The surface that this nanobody covered on its target, a DUF5333 domain-containing protein from Rhodobacterales, was mostly helical, edged by short strands and loops, and mixed hydrophobic with charged side chains. Every structure and outcome described here came from computation, and none from experiment.

Target sequence: MFRLTQIALALSLTVTAGMAQALPPLGDNPRVRAEFLSAAVGDEIRKNCPTISARFFRVMARAKELEDYALSLGYTKDDITRMRKDPANKAELKRLRDTYLAQNGVTPGDAESYCRLGLAEIEKNSLTGWLLRAN

Starting nanobody: QVQLVETGGGSVQAGDSLTLSCAASERVTSDNVFGWYRQVPGKEREPVAALQFAKDTTNYADSVEGRFTISRDNAKNTMYLRMSSLKPEDTAVYYCAAYVMKSLYWYETYWGQGTQVTVSS

Residues are numbered sequentially along each chain, without an antibody numbering scheme. The binder's CDR3 loop lay across the target's helices, while CDR2 met the stretch from target Arg46 to Phe57. The starting design served as the initial lead.

The first candidate changed serine 103 to isoleucine and tyrosine 105 to serine, both in CDR3. Binding was expected to decrease sharply. Position 103 only grazed target Asp43 in either form, but Tyr105 had hydrogen-bonded to target Glu35 and nestled among Phe36, Ala39, Val59, Ala63 and their neighbors. Serine hardly reached this largely hydrophobic pocket, and the binder shifted, suggesting the loss of an anchor.

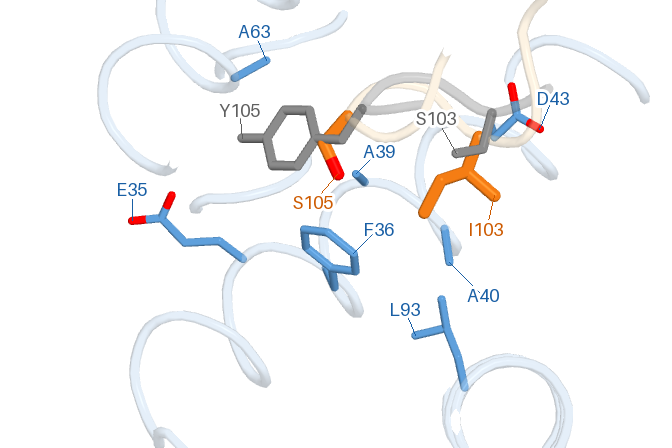
Tyrosine 105 to serine and serine 103 to isoleucine near target Glu35, Phe36, Ala39 and Asp43, with old side chains gray, new ones orange and target residues blue. Here and below, any dashes link polar atoms that lie close in one sampled model; a bond that most other predictions lack is treated as absent in the text.

The next candidate changed alanine 54 to isoleucine in CDR2 and lysine 102 to aspartate in CDR3. The binder was predicted to bind tighter. Ile54 rested against target Lys47, where alanine had made no lasting contact. Lys102 had only brushed target Asp43 and Lys47, whereas Asp102 formed a salt bridge with target Lys90. Either gain could have been responsible, and both edits passed into the current lead.

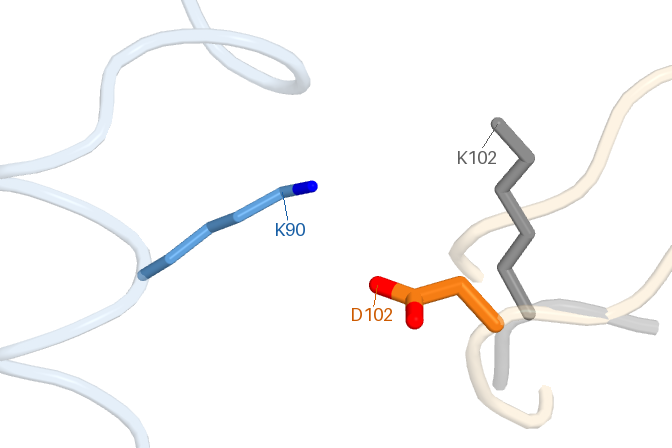
Lysine 102 to aspartate, shown with target Lys90.

Changing asparagine 59 to histidine in CDR2, together with leucine 104 to tyrosine in CDR3, would on this prediction make binding much weaker. His59 kept contact with target Phe57 and added Phe56. Leu104 had sat against target Gly42, Asp43, Arg46 and Val59, but tyrosine lay elsewhere, by target Phe36, Arg84 and Lys90. The ring may have been too large for leucine's niche.

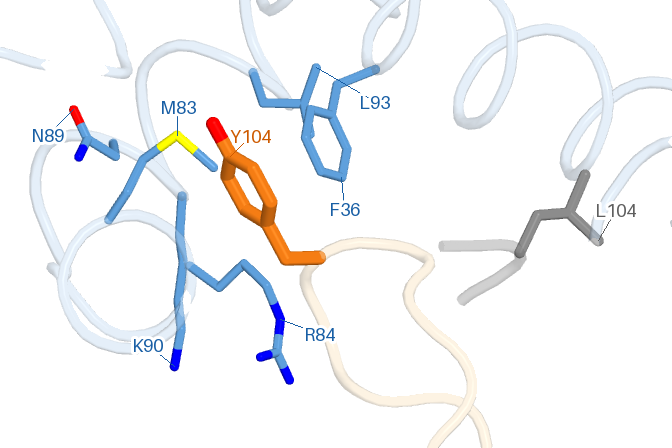
Leucine 104 to tyrosine near target Phe36, Arg84 and Lys90, with the old binder overlaid on the new pose.

With threonine 57 to alanine in CDR2 and tryptophan 106 to serine in CDR3, binding was expected to increase. Thr57 had leaned on target Ser53, while Trp106 had touched target Phe36, Arg84, Lys90 and Leu93 and hydrogen-bonded to the Arg84 backbone. The smaller replacements only skimmed Ser53 and Arg84, respectively, so the contacts did not explain the gain. This candidate became the current lead.

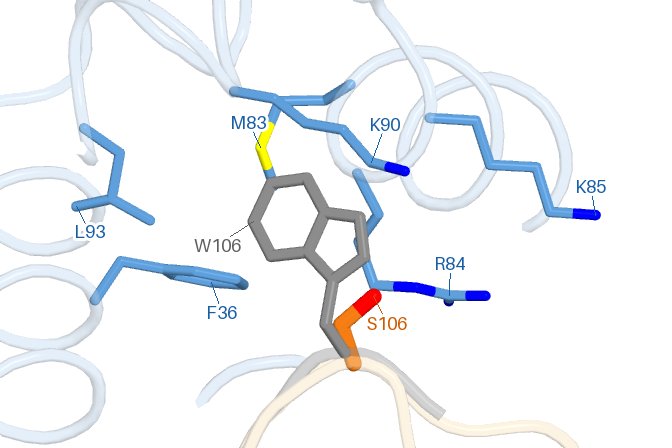
Tryptophan 106 to serine, with target Phe36, Arg84, Lys90 and Leu93.

After methionine 101 to isoleucine and leucine 104 to histidine, both in CDR3, the binder was predicted to bind far more loosely. Position 101 traded its contact with target Phe56 for a glancing one with Arg46. His104 left the leucine niche and hydrogen-bonded to the backbone of target Lys90. The binder moved, and its Asp31 and Asp102 lost their salt bridges to target Arg46 and Lys90. Giving up hydrophobic contacts plausibly unseated the loop.

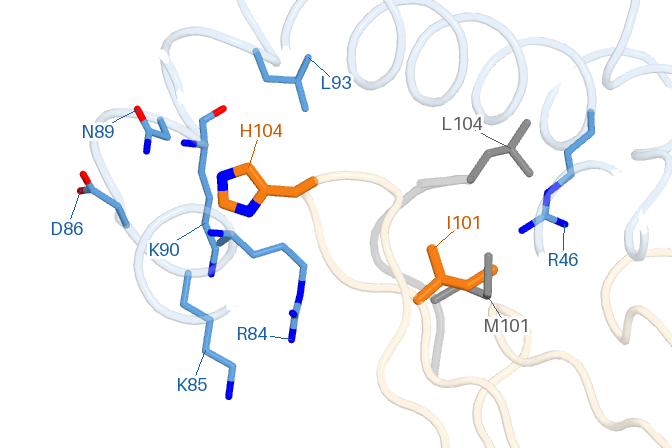
Leucine 104 to histidine and methionine 101 to isoleucine near target Arg46 and Lys90, with the old binder overlaid on the new pose.

Another candidate combined valine 33 to asparagine in CDR1 with leucine 104 to glutamine. On this prediction, the pair would weaken binding greatly. Asn33 still met target Phe56, but Gln104 left the niche and only brushed target Arg84 and Lys90. As the binder shifted, its Tyr105 lost target Glu35 and Phe36. A polar amide seemed a poor substitute for leucine's hydrocarbon.

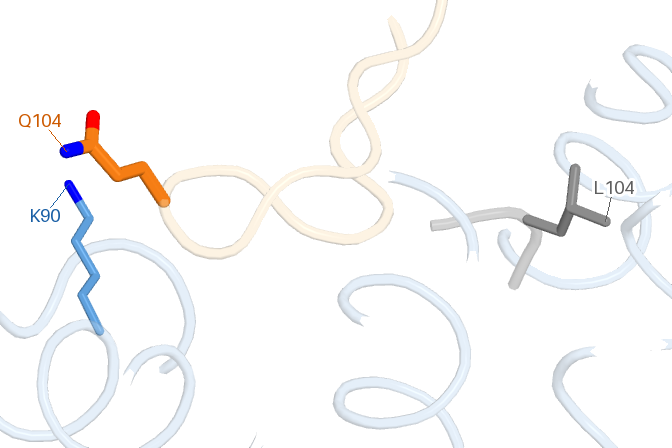
Leucine 104 to glutamine beside target Lys90, with the old binder overlaid on the new pose.

Once valine 33 to tyrosine and, in CDR2, glutamine 52 to tryptophan were considered, binding was expected to fall steeply. Tyr33 remained on target Phe56. Gln52 had hydrogen-bonded to the backbone of target Ala54, whereas tryptophan lay against target Arg46 without that bond, and the binder's Ile54 lost target Lys47. The added rings may have crowded this region.

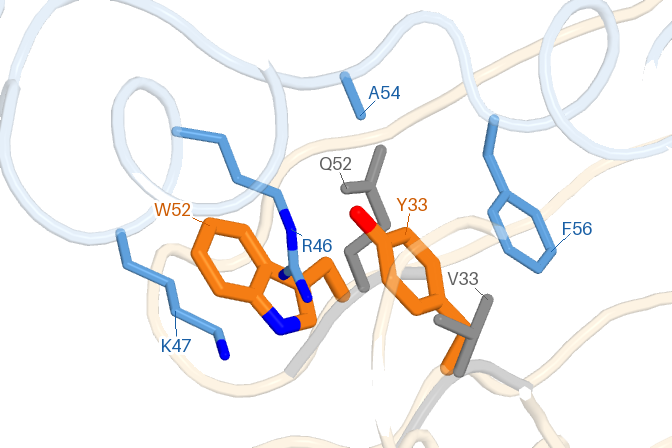
Glutamine 52 to tryptophan and valine 33 to tyrosine, with target Arg46, Lys47, Ala54 and Phe56.

After lysine 55 to glutamine in CDR2 and aspartate 102 to glutamate, the binder was predicted to bind about as before. Gln55 preserved lysine's hydrogen bonds to the backbone of target Arg46, Cys49 and Ile52, and added one to Asn135. Glu102 retained the salt bridge with target Lys90. Position 55 apparently needed a hydrogen-bond donor more than a charge. The current lead was unchanged.

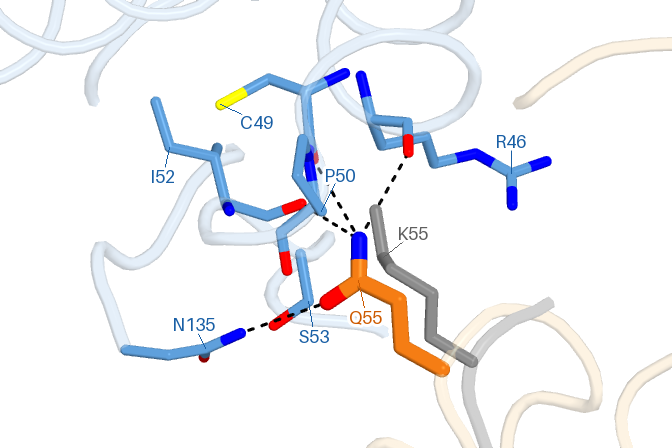
Lysine 55 to glutamine, with target Arg46, Cys49, Ile52 and Asn135.

Threonine 58 to aspartate in CDR2, paired with leucine 104 to isoleucine, would make predicted binding much weaker. Position 58 kept its main-chain hydrogen bond to target Arg133. Ile104, however, left leucine's partners for target Ala39 and Ala40, while the binder's Met101 lost target Phe56 and its Asp31 lost the salt bridge to Arg46. Isoleucine branches closer to the backbone than leucine, so shape probably mattered alongside hydrophobicity.

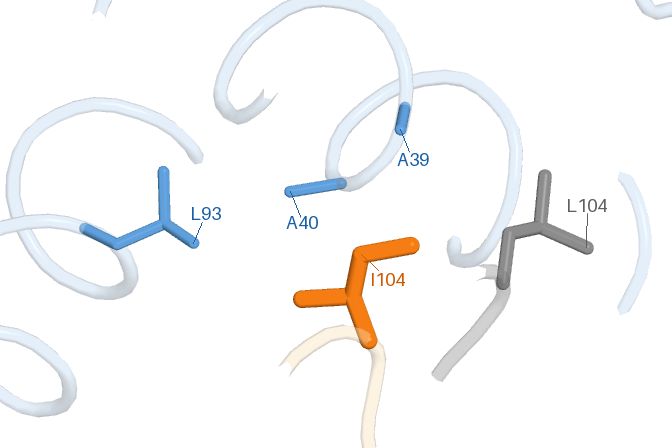
Leucine 104 to isoleucine near target Ala39 and Ala40, with the old binder overlaid on the new pose.

With tyrosine 99 to threonine and serine 106 to leucine, both in CDR3, binding was expected to stay level with the current lead. Thr99 kept target Phe56 but released Met60, which the binder's framework Tyr37 picked up. Leu106 reached target Phe36 and Arg84, where serine had made little contact. Neither position seemed to demand a large ring, and neither edit was kept.

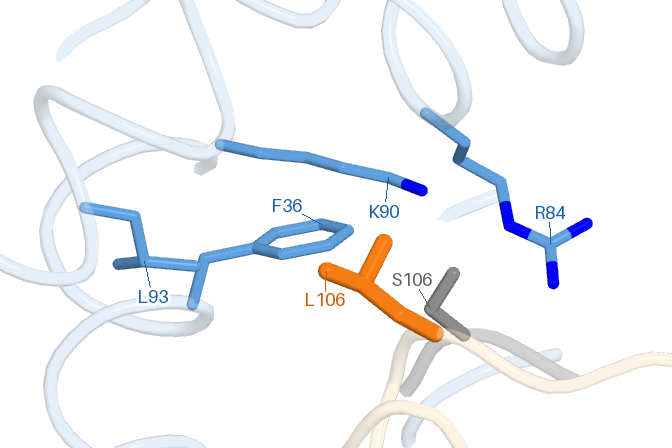
Serine 106 to leucine, with target Phe36, Arg84, Lys90 and Leu93.

After alanine 50 to isoleucine and asparagine 59 to serine, both in CDR2, the binder was predicted to bind more loosely. Ile50 added target Met60 to alanine's contacts with Phe56 and Phe57, while Ser59 kept Phe57 but lost Phe56. The binder's Tyr107 came off Met60, and its Asp31 lost the salt bridge to target Arg46. Extra bulk against the phenylalanines may have displaced other contacts.

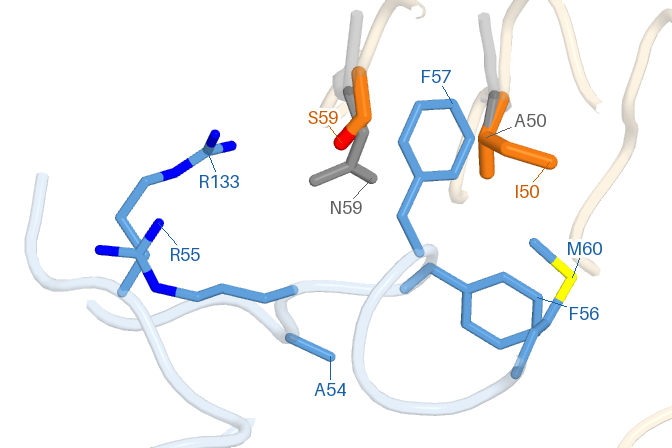
Alanine 50 to isoleucine and asparagine 59 to serine, with target Phe56, Phe57 and Met60.

On the next prediction, aspartate 102 to asparagine with leucine 104 to alanine would make binding weaker. Neutral Asn102 lost the salt bridge to target Lys90 and found no steady partner. Ala104 touched target Ala39 and Ala40 in place of leucine's deeper contacts. Either the missing charge or the vacated niche could have accounted for the decline.

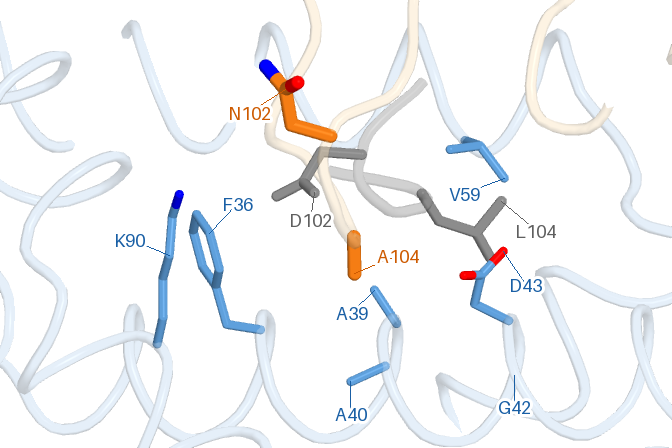
Leucine 104 to alanine and aspartate 102 to asparagine, with target Ala39, Ala40, Asp43, Val59 and Lys90.

When lysine 55 to arginine and asparagine 59 to aspartate were combined, binding was expected to hold about level. Arg55 still donated hydrogen bonds to the target backbone, with Pro50 replacing Ile52 as a partner. Asp59 stayed against target Phe57, hydrogen-bonded to the Phe56 backbone and formed a salt bridge with Arg133. These exposed polar contacts may have merely replaced bonds to water. The current lead stood.

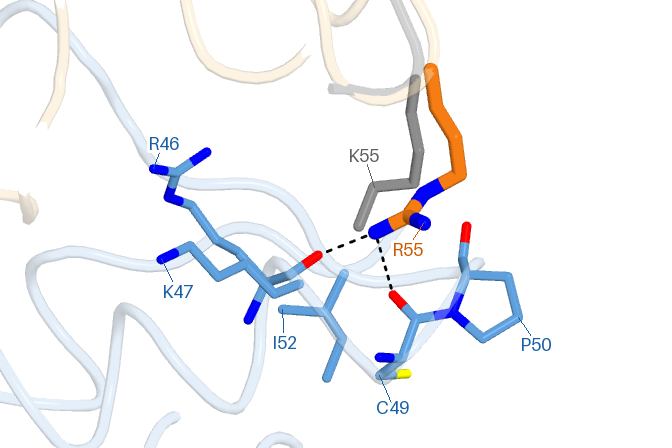
Lysine 55 to arginine, with target Arg46, Cys49, Pro50 and Ile52.

After tyrosine 99 to histidine and tyrosine 105 to leucine, the binder was predicted to bind tighter. His99 kept target Phe56, leaving Met60 to the binder's Tyr37. Leu105 no longer reached target Leu66 or Leu131 but still lay among Glu35, Phe36, Ala39, Val59, Arg62 and Ala63, and the binder's Ser103 gained a hydrogen bond to the backbone of target Ala40. Given the earlier serine result, the pocket seemed to need hydrophobic bulk, though not necessarily a ring. Both edits entered the current lead.

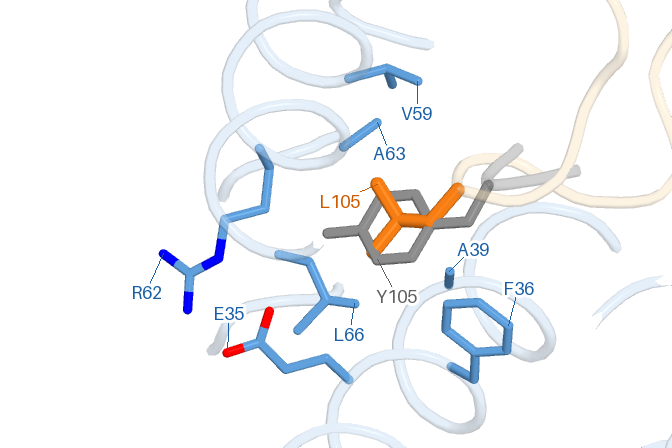
Tyrosine 105 to leucine, with target Glu35, Phe36, Ala39, Val59, Arg62 and Ala63.

Asparagine 59 to tryptophan, with glutamate 108 to glutamine in CDR3, would on this prediction weaken binding. Trp59 kept target Phe57 but lost asparagine's hydrogen bond to the backbone of target Ala54, and the binder's Thr58 lost its bond to target Arg133. Gln108 gave up glutamate's salt bridges with target Arg84 and Lys85. Crowding, lost charge or both may have been the cause.

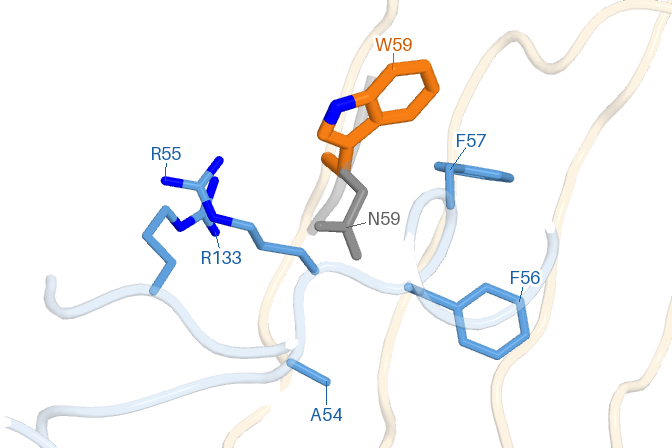
Asparagine 59 to tryptophan, with target Ala54, Phe56, Phe57 and Arg133.

The best design overall carried alanine 54 to isoleucine, threonine 57 to alanine, tyrosine 99 to histidine, lysine 102 to aspartate, tyrosine 105 to leucine and tryptophan 106 to serine. It was predicted to bind far better than the start, with a confidently modelled interface.

Final nanobody: QVQLVETGGGSVQAGDSLTLSCAASERVTSDNVFGWYRQVPGKEREPVAALQFIKDATNYADSVEGRFTISRDNAKNTMYLRMSSLKPEDTAVYYCAAHVMDSLLSYETYWGQGTQVTVSS

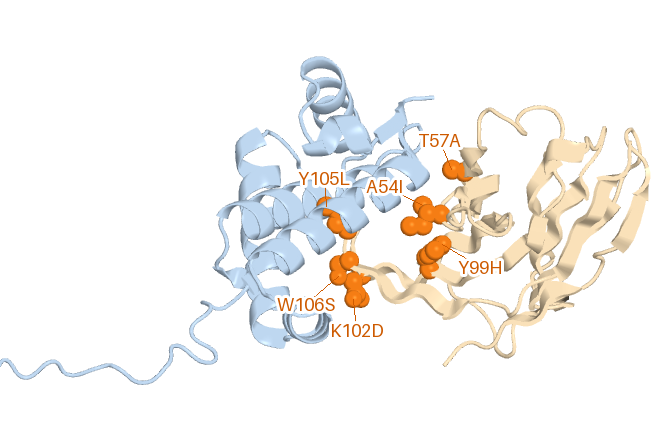
The final complex, with the target pale blue, the binder pale orange and side chains that differ from the start as orange spheres.

Because edits came in pairs, single-position preferences remained inferences. The predictions favored a hydrophobic CDR3 anchor, with leucine at binder position 104 against target Gly42, Asp43, Arg46 and Val59, and a sizable hydrophobic residue such as leucine at 105 among target Phe36, Ala39 and Ala63. They favored acids at binder positions 102 and 108, facing target Lys90, Arg84 and Lys85. Around target Phe56 and Phe57, they favored the binder's Val33, Ala50 and Met101, supported by Gln52, a long hydrogen-bond donor at 55 and asparagine or aspartate at 59, with Ile54 against target Lys47. Binder positions 57, 99 and 106 tolerated smaller side chains. The changes to avoid, on these predictions, were replacing Leu104, shrinking 105 to serine, neutralizing the acids, and adding bulk at binder positions 33, 50, 52 or 59.